# Varying a nanobody against formate dehydrogenase subunit delta

The target was the delta subunit of formate dehydrogenase from Gammaproteobacteria, and the binder was a 125-residue nanobody.

Target sequence: MSEQQLSNLIKMLEQIIANNLHQGEAAEVAEVAATHVHNFWARSMKQLIINLANTHPEQLSTVALQAVVLLQAKSVGQPASFNP

Starting nanobody: QVQLQESGGGLVQPGGSLRLSCAASGLTFSDYVMGWFRQAPGKEREFVAMISWSRGYTDYADSVKGRFTISRDNGKNTVYLQMDSLKPEDTAVYYCAAFGYTPDGDGGFGLLESWGQGTQVTVSS

Backbone model:
């Protein structure tokens, strides 16, 4: 069940990327995808895809990994524990 | 190990300008997304600006658009924040941060997040 949930999130992210390839280079596509995920995905979904990038990065395309790095940066403001 | 050191903060009058710098070491700088964040007393740390990898895609918080400009010099391993038209509400500690990714085979680590110690910006008459 959690494996199916993660598979679905991967497919959703890769579909957002595929639908936005016309935006430009990989970094521009990653920014559009990260902005969409940041604005429209539930907090739990965002946490799962960030965690996936930490634990199983091989399951994401290069552009998807770039999007998750940008998503992580956009999500700063409420650290779970002691800040830096 | 990654180290980030901010500089350029200080006291400035409303309408004034400051340029913040953040020198990075212990990393392949062009592989990192760099950002500026700020925290005013009694408030949560908030996003200010970020600049992607060596090619320089940028984004800004709505509150600073048109007034602040982020840039990077990959030859000097430095990211900058040019702050123009400063307002009292811009008063905060400004932090530099680096966000990146460790490839497979580097000991199994995923996303990286490193922070500087902060530099104070005070906008007051």
């Amino acid at each position: 069940m959690s494996e199916q949930q993660l598979s679905n999130l991967i497919k959703m992210l890769e579909q957002i990327i595929a639908n936005n390839l016309h935006q430009g280079e990989a970094a521009e596509v990653a920014e559009v995808a990260a902005t969409h995920v940041h604005n429209f995905w539930a907090r739990s979904m965002k946490q799962l895809i960030i965690n996936l990038a930490n634990t199983h990065p091989e399951q994401l395309s290069t552009v998807a990994l770039q999007a998750v790095v940008l998503l992580q940066a956009k999500s700063v403001g409420q650290p779970a524990s002691f800040n830096p | 190990q990654v180290q980030l050191q901010e500089s350029g903060g200080g006291l400035v009058q409303p309408g004034g300008s400051l340029r913040l710098s953040c020198a990075a070491s212990g990393l392949t700088f062009s592989d990192y997304v760099m950002g500026w964040f700020r925290q005013a007393p009694g408030k949560e740390r908030e996003f200010v600006a970020m600049i992607s990898w060596s090619r320089g895609y940028t984004d800004y918080a709505d509150s600073v658009k048109g007034r602040f400009t982020i840039s990077r010099d990959n030859g000097k391993n430095t990211v900058y924040l040019q702050m123009d038209s400063l307002k009292p509400e811009d008063t905060a500690v400004y932090y530099c941060a680096a966000f990146g990714y460790t490839p497979d085979g580097d000991g199994g680590f995923g996303l990286l997040e490193s922070w500087g110690q902060g530099t104070q910006v005070t906008v007051s008459s």

The site was mostly helical. The target's Leu65, Val69, Leu70 and Ala73, with Val76 in a loop, offered nonpolar surface, alongside polar Asn54, Gln66 and Gln72 and charged Glu28, Glu31, Glu58 and Lys74. Numbering runs sequentially along each chain, without an antibody scheme.

Every structure and binding outcome here was computed rather than measured. Each variant was made from the best design so far, the working design, and compared with it.

## 1. Tryptophan 53 to methionine

The nanobody's Trp53, in the CDR2 loop, lay against the target's Gln66, Val69 and Leu70. Replacing it with methionine brought a predicted loss of affinity, and the substitution was dropped.

The variant had no reliably modelled position on the target. A thin, flexible chain probably could not cover this surface as the broad ring had.

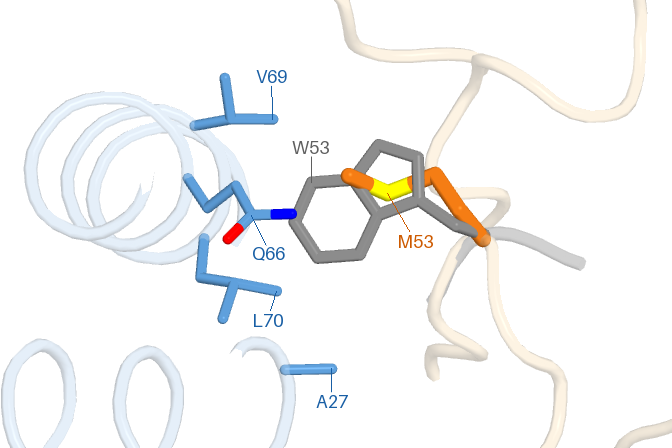
Tryptophan 53 to methionine near the target's Ala27, Gln66, Val69 and Leu70, with the old side chain gray, the new one orange and target residues blue. Throughout, dashed lines are the polar contacts of just the one model drawn; some don't hold up in repeat predictions, and the text doesn't count them.

## 2. Leucine 112 to lysine

Leu112, in CDR3, only grazed the target's Gln72. With lysine there, predicted affinity stayed about level, and the working design was unchanged.

Lysine grazed Gln72 too, suggesting that neither side chain contributed much.

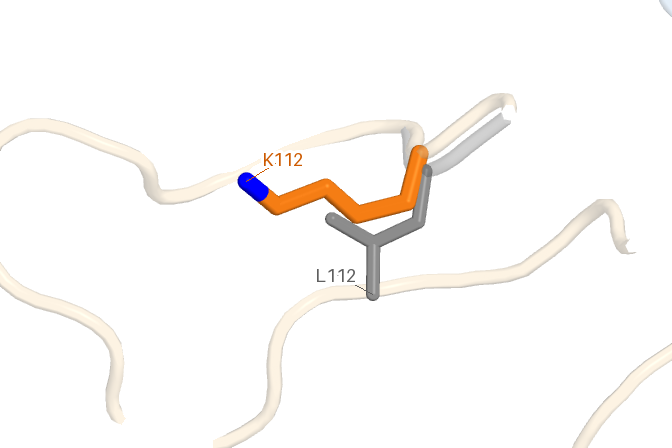
Leucine 112 to lysine, with no target residue close enough to draw.

## 3. Tyrosine 101 to tryptophan

Tyr101, in CDR3, rested on the target's Leu65. The tryptophan variant's predicted interaction was weaker, so tyrosine stayed.

No dependable binding arrangement emerged. Tryptophan is bulkier and lacks the hydroxyl, and either difference could have mattered.

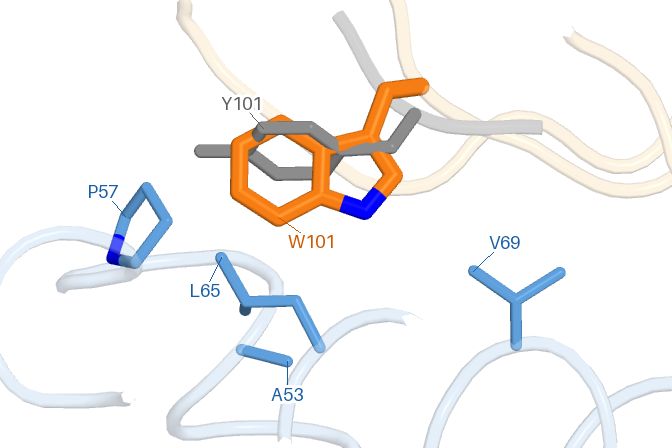
Tyrosine 101 to tryptophan beside the target's Ala53, Pro57, Leu65 and Val69.

## 4. Aspartate 104 to tyrosine

Asp104, in CDR3, sat near the target's Glu58, which shares its negative charge. Predicted binding was essentially preserved with tyrosine, and the substitution was not adopted.

The new ring brushed the target's Pro57. The nanobody's Tyr101 gained contact with Gln66, while its Leu111 lost a backbone hydrogen bond to Asn54. These changes may have cancelled out, or the repulsion may have been minor.

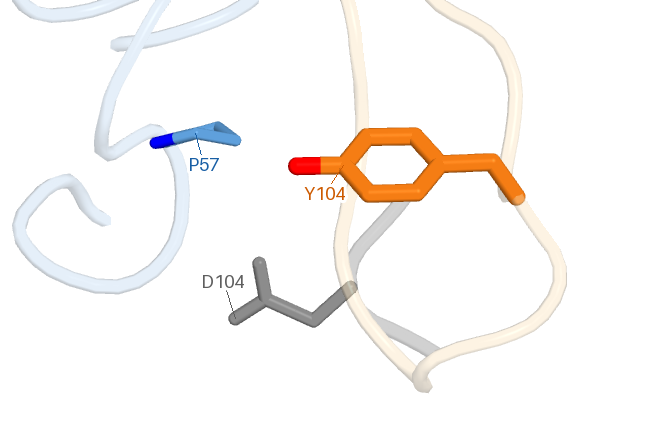
Aspartate 104 to tyrosine beside the target's Pro57.

## 5. Leucine 111 to phenylalanine

Leu111, in CDR3, nestled against the target's Ala53, Asn54 and Gln72, with its backbone hydrogen-bonded to Asn54. Phenylalanine registered as a predicted affinity loss and was set aside.

The complex could not be modelled with confidence. The rigid ring may have been too large for the space leucine filled.

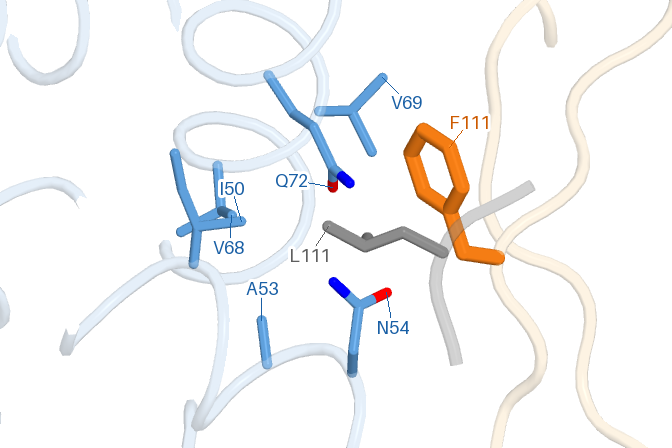
Leucine 111 to phenylalanine among the target's Ile50, Ala53, Asn54, Val68, Val69 and Gln72.

## 6. Aspartate 59 to alanine

Asp59, in CDR2, formed a salt bridge with the target's Lys74. With alanine, predicted affinity fell far below that of the working design, which kept its aspartate.

The variant's placement was uncertain. Alanine cannot pair with a positive charge, so the salt bridge was probably an important anchor.

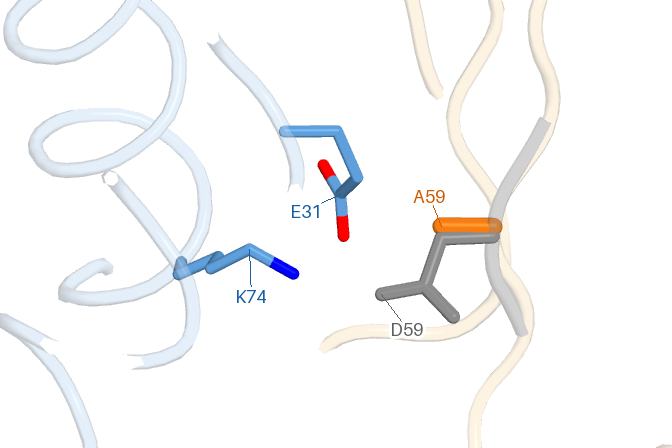
Aspartate 59 to alanine near the target's Glu31 and Lys74.

## 7. Phenylalanine 99 to valine

Phe99, in CDR3, pressed against the target's Gln72, Ala73 and Val76. The valine variant's predicted interaction was much weaker, and it was discarded.

No trustworthy model of the complex resulted. Valine is also hydrophobic, so the missing ingredient was likely the ring's reach and flat face.

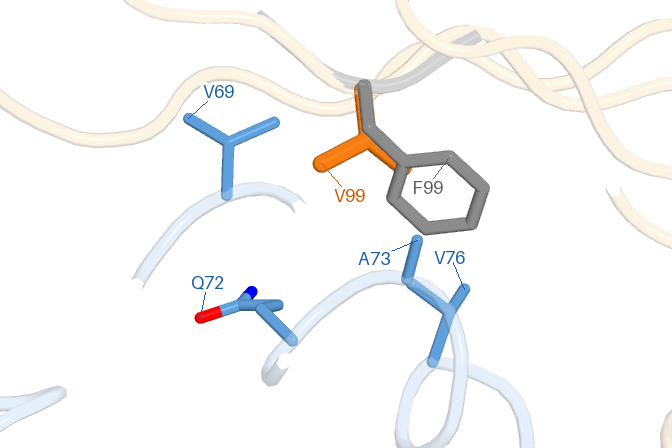
Phenylalanine 99 to valine beside the target's Val69, Gln72, Ala73 and Val76.

## 8. Proline 103 to lysine

Pro103, in CDR3, made no consistent contact with the target. Lysine improved predicted binding, and this variant became the working design.

Lys103 hydrogen-bonded to the backbone of the target's Leu60 and lay along Leu65. Lysine suits such a spot, with a hydrocarbon stem for packing and an amino tip that can donate to a backbone carbonyl. The nanobody's Tyr101 also met Gln66, but it had done so in variant 4 without a net gain, making lysine's own contacts the likelier explanation.

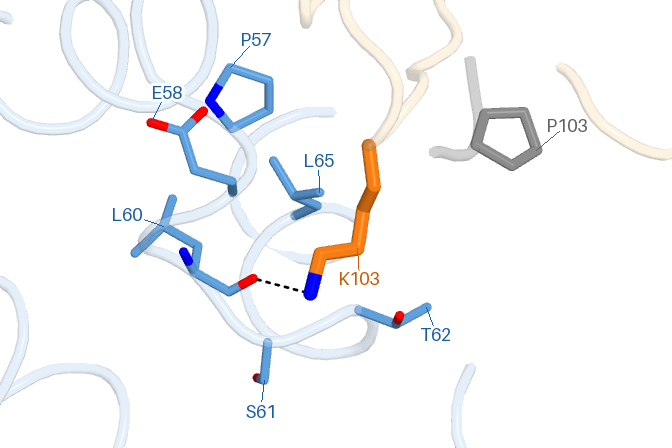
Proline 103 to lysine near the target's Pro57, Glu58, Leu60, Ser61, Thr62 and Leu65.

## 9. Aspartate 31 to asparagine

The nanobody's Asp31, in CDR1, had no lasting contact with the target. Asparagine made little difference to predicted affinity and was not kept.

It found no partner either, so the charge here probably mattered little.

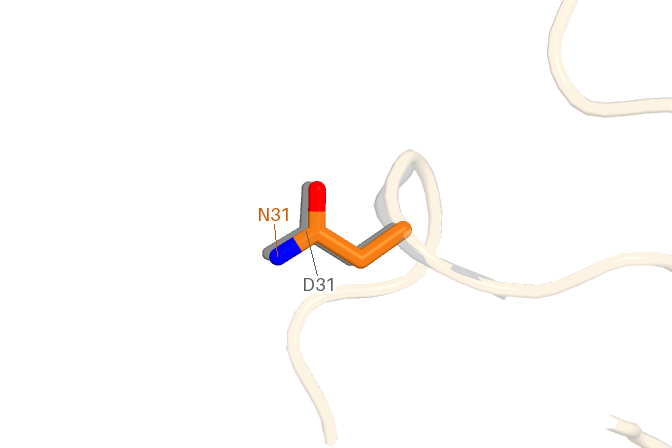
Aspartate 31 to asparagine, with no target residue near enough to show.

## 10. Phenylalanine 99 to serine

Phe99, the CDR3 ring against the target's Gln72, Ala73 and Val76, was changed to serine. Predicted affinity declined sharply, and phenylalanine stayed.

As with valine, the nanobody could not be placed reliably. One replacement was nonpolar and the other polar, but both were small, suggesting that this patch needed a large side chain.

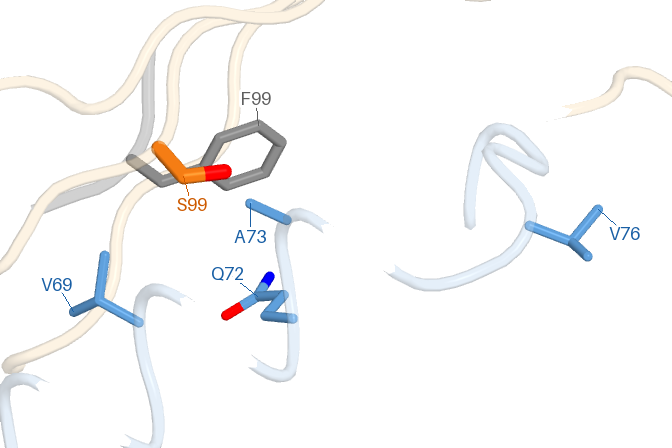
Phenylalanine 99 to serine beside the target's Val69, Gln72, Ala73 and Val76.

## 11. Phenylalanine 109 to proline

Phe109, in CDR3, made only glancing contact with the target's Asn54. The proline variant's predicted interaction was stronger, and it became the working design, retaining Lys103.

Proline touched Asn54 just as lightly, so the contacts did not explain the gain. It may have steadied this glycine-rich loop by restricting the backbone.

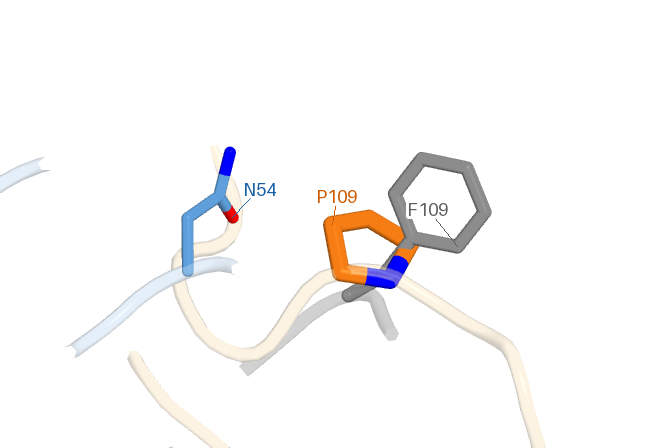
Phenylalanine 109 to proline beside the target's Asn54.

## 12. Leucine 111 to proline

By now the nanobody's Leu111 touched the target's Ile50, Ala53, Asn54, Val68 and Gln72, still with its backbone hydrogen bond to Asn54. Proline severely impaired predicted binding and was rejected.

The model gave no dependable arrangement. Proline is shorter, constrains the backbone and has no amide hydrogen to donate, so it may have disrupted both packing and hydrogen bonding.

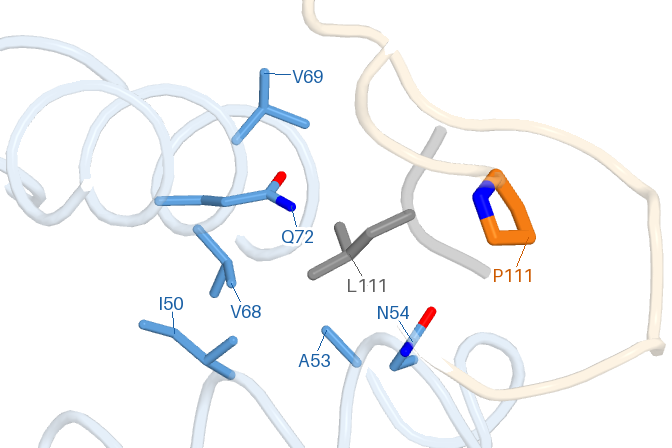
Leucine 111 to proline among the target's Ile50, Ala53, Asn54, Val68, Val69 and Gln72.

## 13. Tyrosine 57 to isoleucine

In the working design, Tyr57 of CDR2 leaned on the target's Glu31. Isoleucine brought a predicted affinity gain and was carried forward with Lys103 and Pro109.

Ile57 contacted the target's Ala27 and Glu28 as well as Glu31. The compact, branched side chain probably fitted better against alanine and the glutamates' hydrocarbon stems. Elsewhere, the nanobody's Tyr101 gained a hydrogen bond to Gln66 and lost contact with Thr62. Its Ser52 lost a hydrogen bond to Glu31, and its Asp59 came near that same negative residue, apparently tolerable costs.

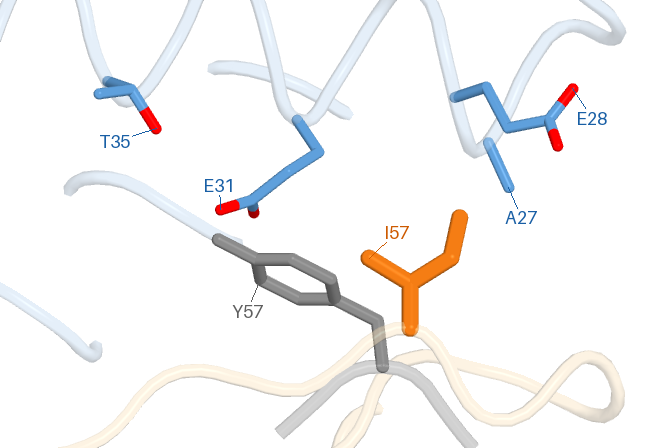
Tyrosine 57 to isoleucine near the target's Ala27, Glu28, Glu31 and Thr35.

## 14. Leucine 111 to phenylalanine

This substitution was repeated in the newer working design, where Leu111 sat against the target's Ile50, Ala53, Asn54 and Gln72 and kept its backbone bond to Asn54. Predicted affinity dropped steeply, and leucine remained.

This time the contacts could be read. Phe111 touched Asn54, Val69 and Gln72, but lost Ile50, Ala53 and the hydrogen bond. The nanobody's Tyr101 met Pro57 while giving up its packing against Gln66 and Val69 and its hydrogen bond to Gln66. The ring seemed to fit poorly and disturb the surrounding loop. Together with the proline variant, this suggested that leucine's shape mattered here.

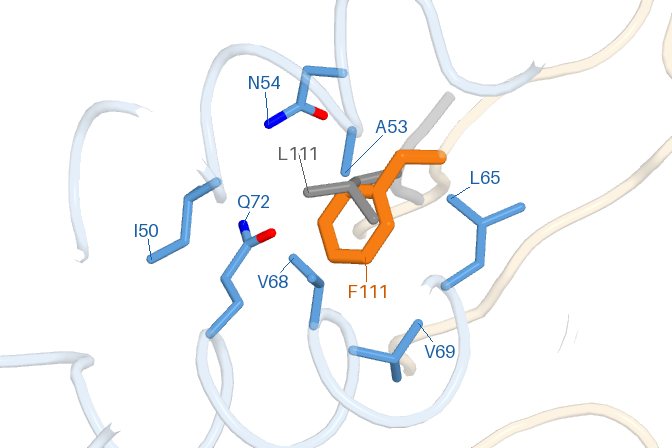
Leucine 111 to phenylalanine among the target's Ile50, Ala53, Asn54, Leu65, Val68, Val69 and Gln72.

## 15. Glycine 107 to aspartate

Gly107, in CDR3, did not regularly touch the target. The aspartate variant's predicted interaction was about as strong, and the working design stood.

Aspartate also stayed clear of the target, presumably leaving its charge in solvent.

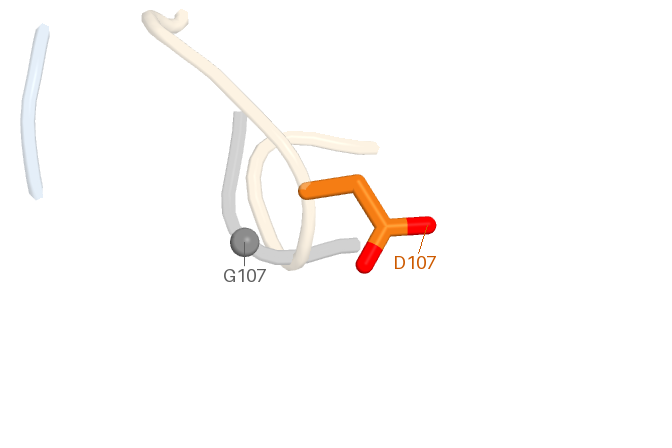
Glycine 107 to aspartate, with no target residue close enough to draw.

## 16. Aspartate 31 to asparagine

The nanobody's Asp31, still without a steady target contact, was again changed to asparagine. Predicted binding was largely preserved, and the substitution was left out.

Asparagine again engaged nothing, consistent with a position outside the interface.

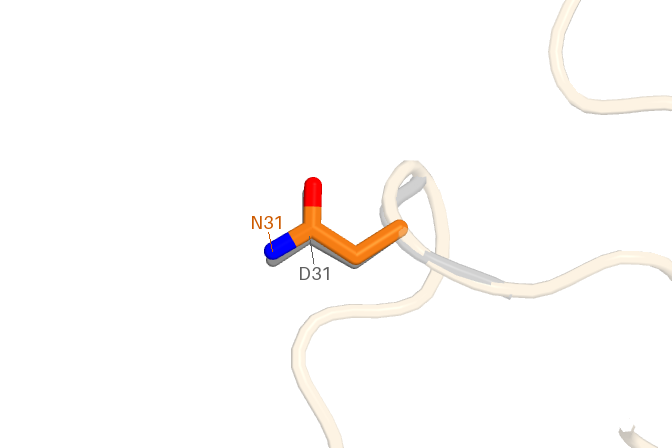
Aspartate 31 to asparagine, with no target residue nearby to show.

## The final design

The best design was variant 13, combining proline 103 to lysine, phenylalanine 109 to proline and tyrosine 57 to isoleucine. It was predicted to bind far better than the starting nanobody, with a confidently modelled interface.

Final nanobody: QVQLQESGGGLVQPGGSLRLSCAASGLTFSDYVMGWFRQAPGKEREFVAMISWSRGITDYADSVKGRFTISRDNGKNTVYLQMDSLKPEDTAVYYCAAFGYTKDGDGGPGLLESWGQGTQVTVSS

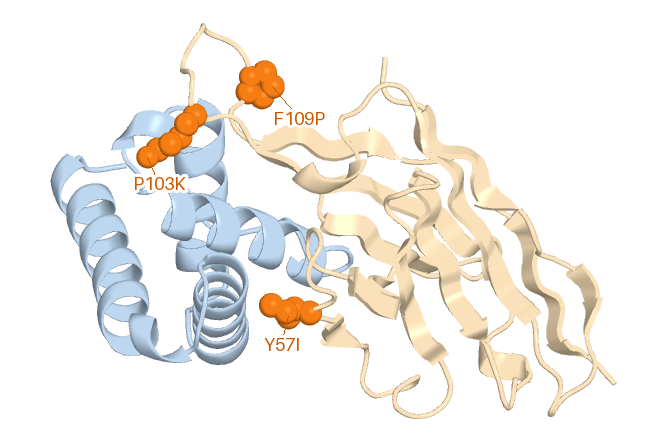
The final complex, with the target pale blue, the nanobody pale orange and side chains that differ from the start as orange spheres.

## What this target wants from a binder

The predictions favored aromatic rings along the target's helical face: the nanobody's Trp53 over Val69 and Leu70, Phe99 over Gln72, Ala73 and Val76, and Tyr101 against Leu65 and Gln66. They also favored a negative charge at binder position 59, paired with the target's Lys74, and leucine at 111, beside Ile50 and Ala53 with its backbone bonded to Asn54. The nanobody's Val33, Phe37, Met50, Gly110, Glu113 and Trp115 made further contacts but were never varied.

Around those anchors, the models preferred lysine at 103 to reach the target's Leu60 backbone, compact isoleucine at 57 against its Ala27, Glu28 and Glu31, and proline at 109, possibly for loop shape. The substitutions tried at binder positions 31, 104, 107 and 112 made little difference.

The predictions argued against shrinking the side chains at 53 or 99, enlarging 101 to tryptophan, removing the charge at 59, or putting phenylalanine or proline at 111.